Changing a minibinder against an ESAT-6-like protein

The target is an ESAT-6-like protein from Nocardiaceae.

Target sequence: MASYRVDTDQILALVAKARLIGQQIEQRIADVEHEVADLHIEWQGSAAEAHRAKHDTWQREMQDMKSALADLETAARAARARYLANVEHNKGMWP

Starting binder sequence: LRESLAALRGDFDELEALVDELERANARSGRSEAIAEVIRAFRRYVKSVRRIVDRITRDIEALLPSLSSSQ

Here is the predicted structure of the unmutated complex.
């Protein structure tokens, strides 16, 4: 159907935007870490232990984010592959 | 610092808009299983982004309350 082709192109565009936004978020998190260090509000003493635990949590959640993005890319590739199979089928039917 | 947090929230808002757009496109196309899988993965991604953005915001505000205590 003609609407299937349009929806597949739209899906790929949305996934591409999600990848760009994900890259921006990773950079902004790094910027936040640098801004905290620049304020000289560094984690010292017992605050240093708390900061280390927060940093580990941030890293774990960032890994979860990266894994979810990889899953999204896999689903988008599967949807694109089904679109390409439909194109080959239509080509064999016509002219 | 405040600008960086606002930028993170802005990026998350963009992701939510993308999911909404994808759900509308799926409804128009009669809801294929391939698109449903994409939507499910996209929602997981949006949730993971929300978790880290909320986590960072809360941790920064708890550590640096003067940064978040404006009018």
């Amino acid at each position: 159907m003609a609407s299937y082709r349009v929806d597949t192109d739209q899906i790929l565009a949305l996934v591409a935007k999600a990848r760009l936004i994900g890259q921006q978020i990773e950079q902004r998190i790094a910027d936040v870490e640098h801004e905290v260090a620049d304020l000289h509000i560094e984690w010292q003493g017992s605050a240093a232990e708390a900061h280390r635990a927060k940093h580990d949590t941030w890293q774990r959640e960032m890994q979860d984010m990266k894994s979810a993005l990889a899953d999204l890319e896999t689903a988008a590739r599967a949807a694109r592959a089904r679109y390409l199979a439909n194109v080959e089928h239509n080509k064999g039917m016509w002219p | 610092l405040r600008e960086s947090l606002a930028a993170l929230r802005g990026d998350f808002d963009e992701l939510e808009a993308l999911v909404d757009e994808l759900e509308r496109a799926n409804a128009r196309s009669g809801r294929s299983e391939a698109i449903a899988e994409v939507i499910r993965a996209f929602r997981r991604y949006v949730k993971s982004v929300r978790r880290i953005v909320d986590r960072i915001t809360r941790d920064i505000e708890a550590l640096l309350p003067s940064l978040s205590s404006s009018q």

Every structure and every shift in binding described here is a computed prediction, and none has been measured.

Trial 1 makes the change Y45→L in the binder's second helix, where the tyrosine rests against target M65, A68 and L69. The change seems to do nothing to predicted binding, so Y45 stays. Leucine still reaches target A68 and L69 but loses M65. A smaller hydrophobic side chain apparently covers enough of this nonpolar patch to stand in for the ring.

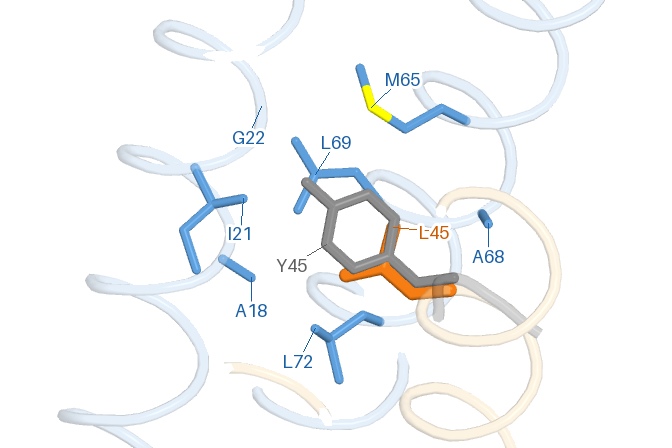
Binder Y45→L, with the old side chain in gray, the new one in orange and target residues, including M65, A68 and L69, in blue. Each close-up shows one of several predicted models, with close polar atoms joined by dashes; the description keeps to bonds found in a majority of the models.

Trial 2 tries I52→V further along the same helix, where the isoleucine touches target I29, E61 and M62. The variant is predicted to engage the target about as strongly as the starting design, and is set aside. Valine trades target I29 for M65, while binder D11 loses its hydrogen bond to target Q24. With several nonpolar neighbors available, a shorter side chain can probably make up for one by leaning on another.

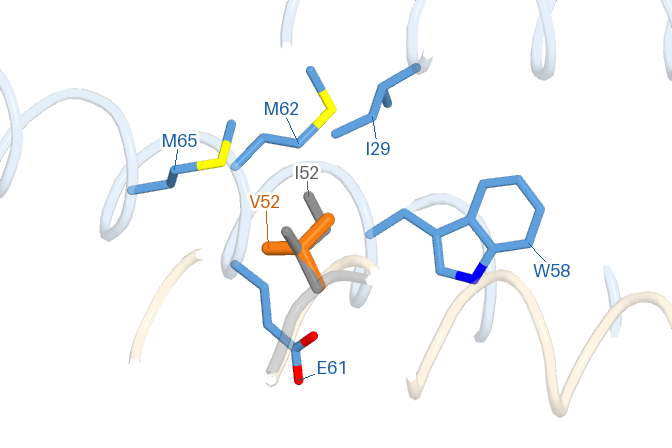
Binder I52→V among target I29, W58, E61, M62 and M65.

Trial 3 makes I56→V, a turn further on, where the isoleucine lies against target I29 and W58. The model suggests that this leaves affinity higher than before, and the variant becomes the best design so far. Valine keeps both partners. Binder Y45 now also meets target L72 and binder I52 meets target W58, although binder V49 parts from target I25. Trimming a carbon may let the helix settle more comfortably against the target.

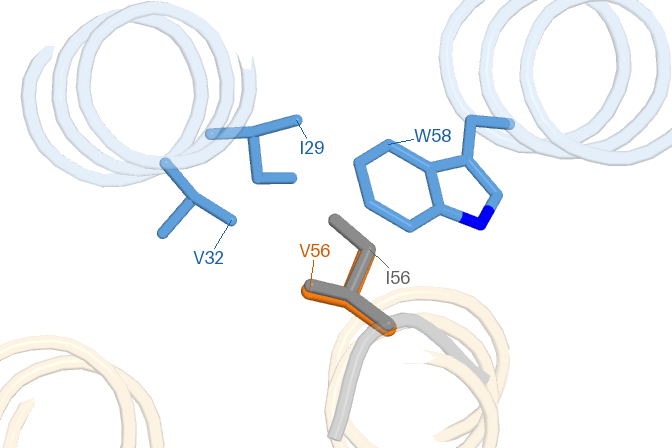
Binder I56→V beside target I29, V32 and W58.

Trial 4 moves to the first helix with D11→S. The aspartate forms a salt bridge with target R28, hydrogen-bonds to Q24 and touches I25. The change seems to hurt predicted binding and is dropped. Serine stays against target I25, but loses the bond to Q24 and offers R28 only a hydrogen bond. Binder E14 and I52 also slip from target I21 and W58, respectively. A neutral hydroxyl is probably a poor substitute for a negative charge beside arginine.

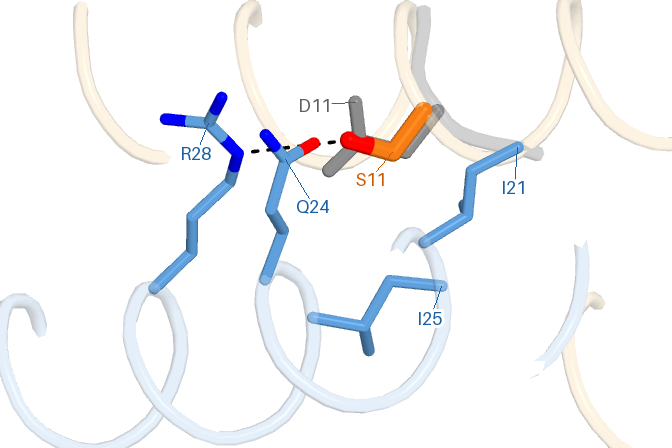
Binder D11→S with target I21, Q24, I25 and R28.

Trial 5 makes E14→L in the first helix, replacing a glutamate that leans on target I21. This variant is expected to bind about as strongly as the best design so far, which keeps E14. The leucine only grazes I21, so its added hydrophobic surface seems to go largely unused. Farther away, binder D59 gains target W43 and binder L63 gains target I41, without evident benefit.

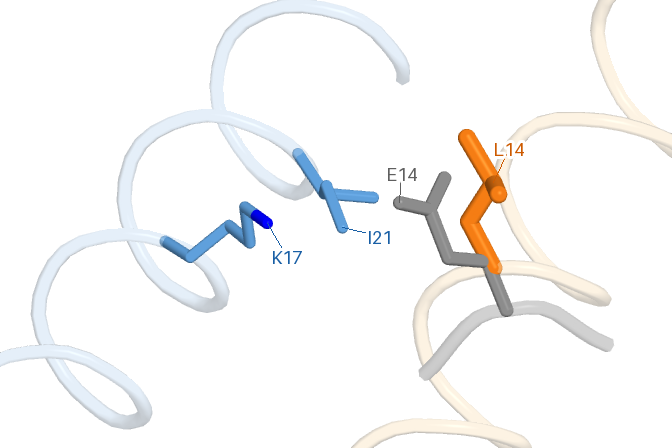
Binder E14→L near target K17 and I21.

Trial 6 tries I60→E late in the second helix, where the isoleucine meets target V32 and W58. Modelled affinity ends up lower than before, so I60 stays. Glutamate keeps both neighbors and even reaches target V36. These are hydrophobic residues, however, and the likely cost is a carboxylate partly withdrawn from water with no positive partner. Touching more of the target need not help when the chemistry is mismatched.

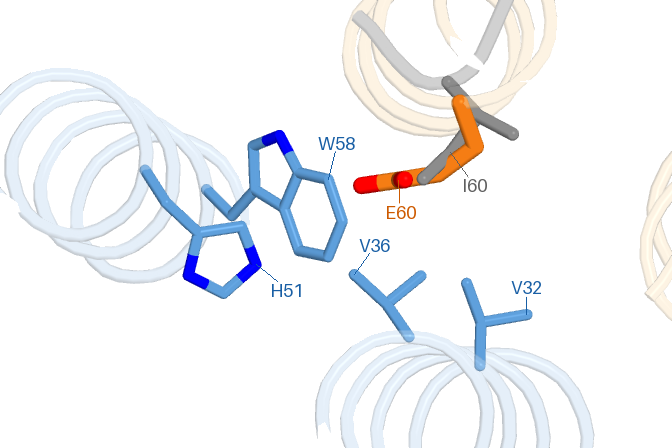
Binder I60→E with target V32, V36, H51 and W58.

Trial 7 makes L67→V in the binder's third helix, where the leucine touches target L39. The change seems to make no difference to predicted binding and is not kept. Valine has no lasting contact with the target, while binder L63 picks up target I41. The contact with L39 may be worth little, or the neighboring gain may offset its loss.

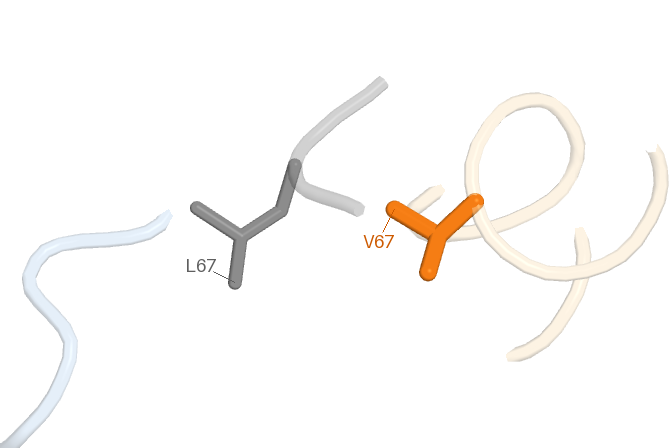
Binder L67→V, with the old binder laid onto the new pose and no target residue close enough to draw.

Trial 8 makes L18→A in the first helix, where the leucine lies across target L14, K17 and I21. The variant is predicted to hold the target about as well as the best design so far, and L18 is retained. Alanine just brushes target L14, while binder E14, D59 and L63 gain target K17, W43 and I41, respectively. The leucine's bulk appears dispensable, perhaps because small adjustments elsewhere compensate.

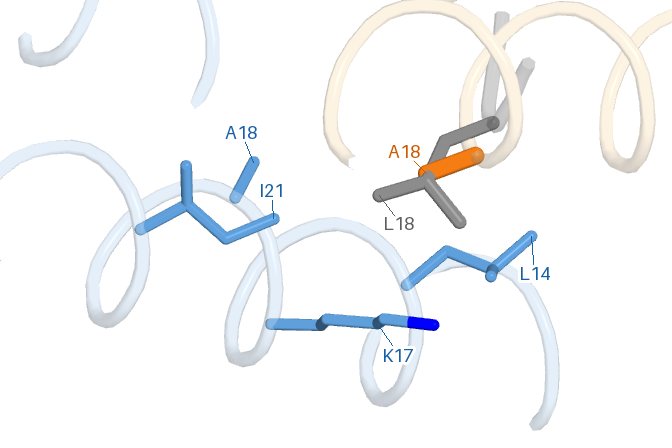
Binder L18→A facing target L14, K17, A18 and I21.

Trial 9 makes V56→W, replacing the second-helix valine that sits against target I29 and W58. The model suggests that affinity falls far below its previous level, so V56 stays. Tryptophan touches the same residues and adds target V32. Binder L63 gains target H51, but binder I52 loses target W58. The large ring probably crowds a tight spot and disturbs the packing around it, which fits valine's earlier advantage over isoleucine.

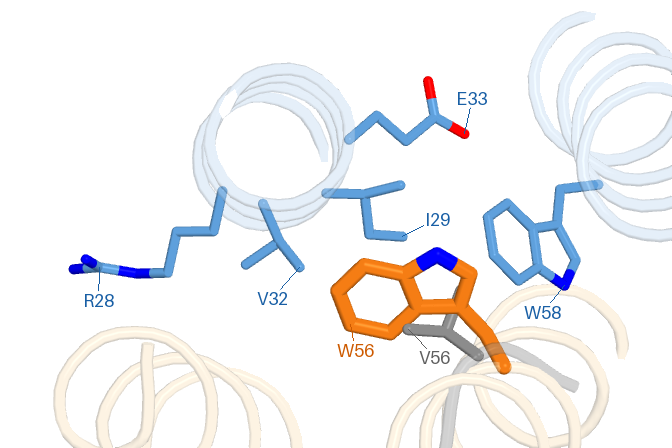
Binder V56→W among target R28, I29, V32, E33 and W58.

Trial 10 tries V56→P at the same site beside target I29 and W58. The change seems to weaken predicted binding, and valine is again kept. Proline finds no stable partner on the target. Although binder I52 gains target M65, binder D59 loses its hydrogen bond and packing with target W58, and binder I60 loses target V32. Proline lacks the backbone hydrogen that helical bonding needs and probably distorts this stretch, so small size alone is not enough.

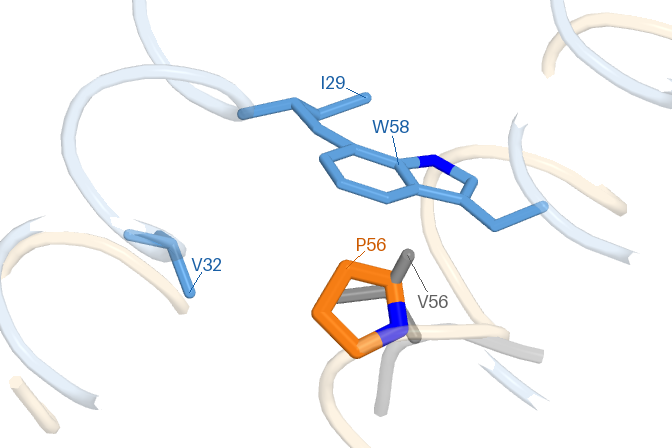
Binder V56→P beside target I29, V32 and W58.

Trial 11 makes F42→P earlier in the second helix, where the phenylalanine spans target A18 and L72. The variant is predicted to engage the target less strongly than the best design so far, and is discarded. Proline keeps only L72. Binder Y45 loses a hydrogen bond to the backbone of target A18, and binder V38 and L1 lose target A75 and V32, respectively. A new salt bridge from binder E37 to target R82 does not make up the difference. The missing ring, a strained helix or both could be responsible.

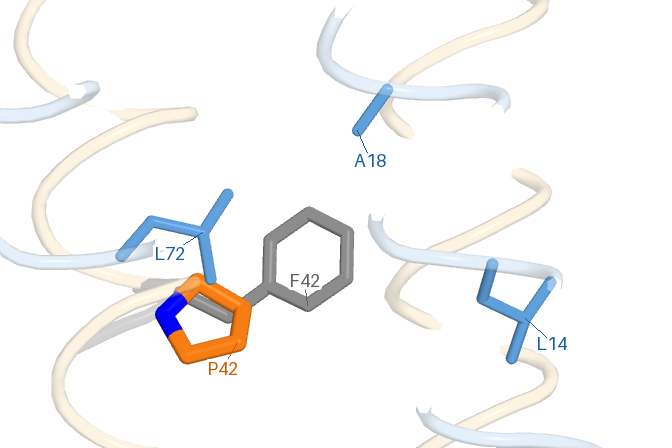
Binder F42→P with target L14, A18 and L72.

Trial 12 makes S4→R near the start of the first helix, where the serine hydrogen-bonds to target E35. The model puts affinity higher than before, and this variant, which also carries V56, becomes the best design so far. Arginine forms salt bridges with target D31 and E35 and lies against D31 and V32. Its length and positive charge likely suit this acidic patch, letting it span carboxylates a helical turn apart.

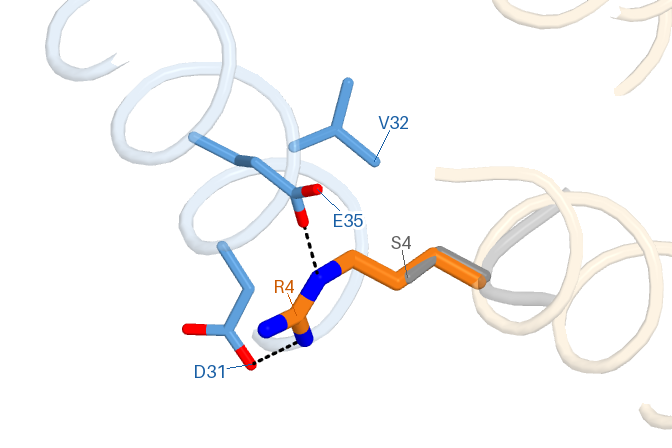
Binder S4→R near target D31, V32 and E35.

Trial 13 repeats D11→S, now with binder R4 in place. The aspartate still pairs with target R28, hydrogen-bonds to Q24 and touches I25. The change again seems to hurt predicted binding, so D11 stays. This time serine hydrogen-bonds to both Q24 and R28 and keeps I25, while binder L8 loses target R28 and binder L15 loses target I21. Since the bond to Q24 survives here, the missing salt bridge is the likelier explanation for both serine results.

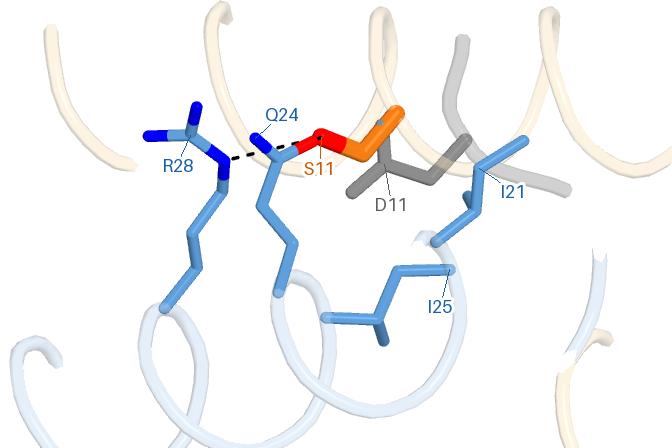
Binder D11→S beside target I21, Q24, I25 and R28.

Trial 14 makes V49→T in the middle of the second helix, where the valine touches target M65. The variant is expected to engage the target about as strongly as the best design so far, and is not carried forward. Threonine keeps the contact with M65. It has nearly the same branched shape as valine, which probably matters more here than the added hydroxyl.

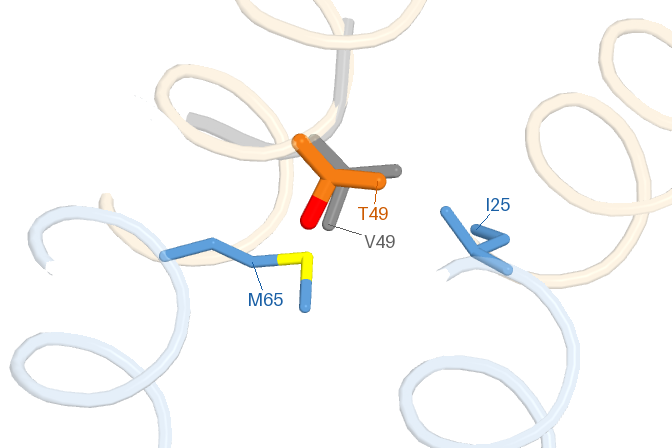
Binder V49→T with target I25 and M65.

Trial 15 tries I52→L in the second helix, where the isoleucine now rests on target I29, W58 and E61. The model suggests that affinity stays where it was, so I52 remains. Leucine keeps target I29 and E61 and exchanges W58 for M62 and M65, while binder E14 gains a salt bridge with target K17. Together with the valine trial, this suggests a site that accommodates several aliphatic shapes.

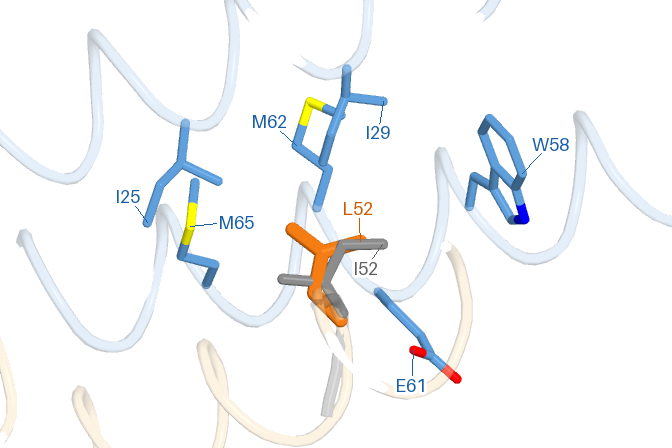
Binder I52→L among target I29, W58, E61, M62 and M65.

Trial 16 makes L18→K in the first helix, where the leucine now contacts target L14 and K17. The change seems to hurt predicted binding badly and is rejected. Lysine touches only target L14. The binder's tip also shifts: L1 loses target V36 and its backbone hydrogen bond to target E35, and R4 packs against target R28 instead of D31. Because alanine was tolerated in an earlier design, lost bulk is an unlikely cause. More plausibly, a positive charge sits poorly beside target K17 and the nonpolar L14.

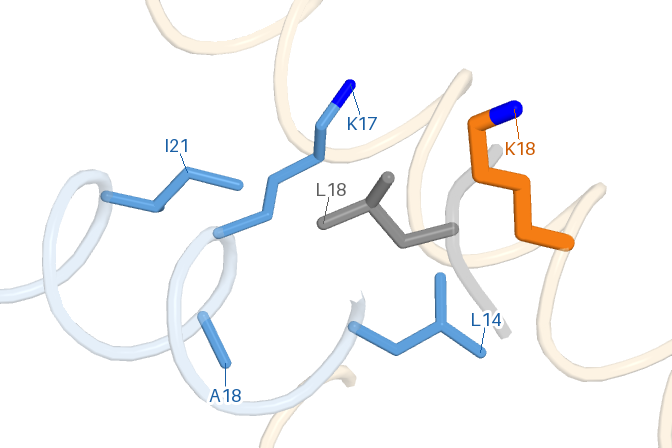
Binder L18→K facing target L14, K17, A18 and I21.

Trial 17 makes R58→A in the second helix, at an arginine with no consistent target contact. The variant is predicted to bind about as strongly as the best design so far, which is left unchanged. Alanine does not engage the target either, although binder E14 gains a salt bridge with target K17 and binder S29 meets target R5. This side chain probably contributes little to the interface.

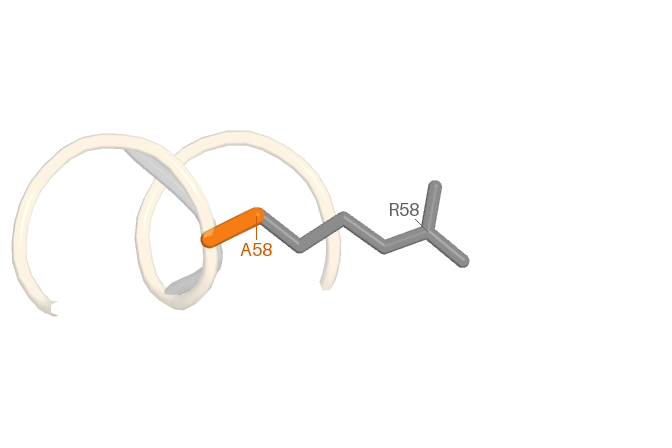
Binder R58→A, with no target residue close enough to draw.

Trial 18 makes R31→G in the loop between the first and second helices, where the arginine has no regular partner on the target. Modelled affinity remains about where it was, and R31 is kept. Glycine also stays clear of the target, and the salt bridge from binder E14 to target K17 appears again without evident gain. The loop seems to tolerate a more flexible residue.

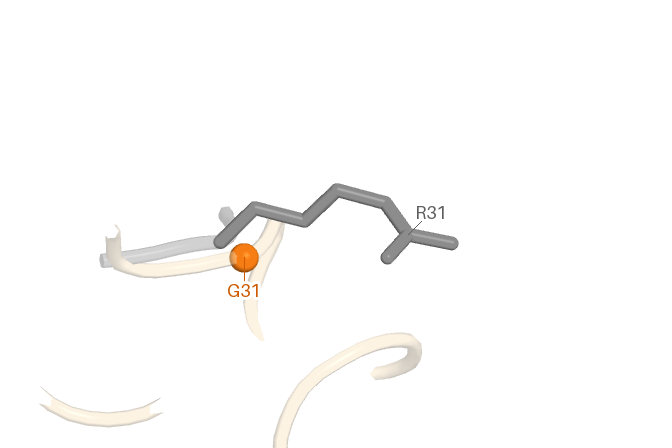
Binder R31→G, with no target residue near enough to be shown.

The best design overall carries I56→V and S4→R. It is predicted to bind far better than the starting design, and its interface is modelled with confidence.

Final binder sequence: LRERLAALRGDFDELEALVDELERANARSGRSEAIAEVIRAFRRYVKSVRRIVDRVTRDIEALLPSLSSSQ

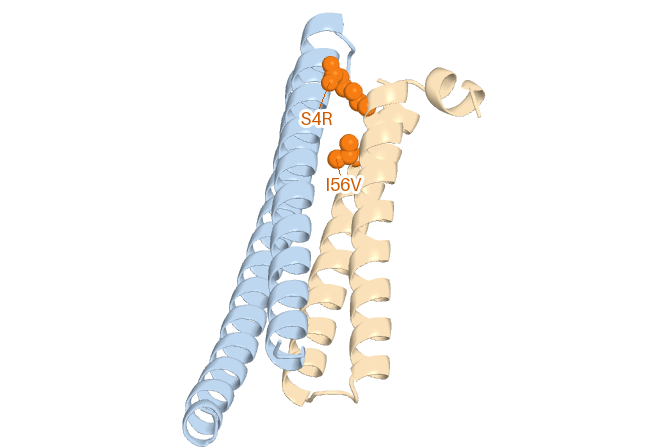
The whole final complex, with the target in pale blue, the binder in pale orange and the changed side chains, R4 and V56, as orange spheres.

The predictions favor a binder whose first two helices present a hydrophobic face edged with complementary charges. On the first helix, they favor arginine at position 4 for target D31 and E35, and aspartate at 11 for target R28. Binder L8 and L15 cover the nonpolar stretch from target A18 to I29, though neither was varied. On the second helix, F42 and Y45 meet the region around target A18 and L72, while positions 52, 56 and 60 surround target W58. The salt bridges from binder R44, R55 and D59 to target D71, E61 and K54, respectively, also remain untested.

Position 56 does best with a small, branched hydrophobic side chain, and position 60 does better with isoleucine than with an acid. Positions 45, 49 and 52 accept the conservative replacements tried, and the changes at 14, 31, 58 and 67 offer no predicted gain. The predictions argue against a large ring at 56, proline at 42 or 56, removal of the negative charge at 11, glutamate at 60 and lysine at 18, where either leucine or alanine serves.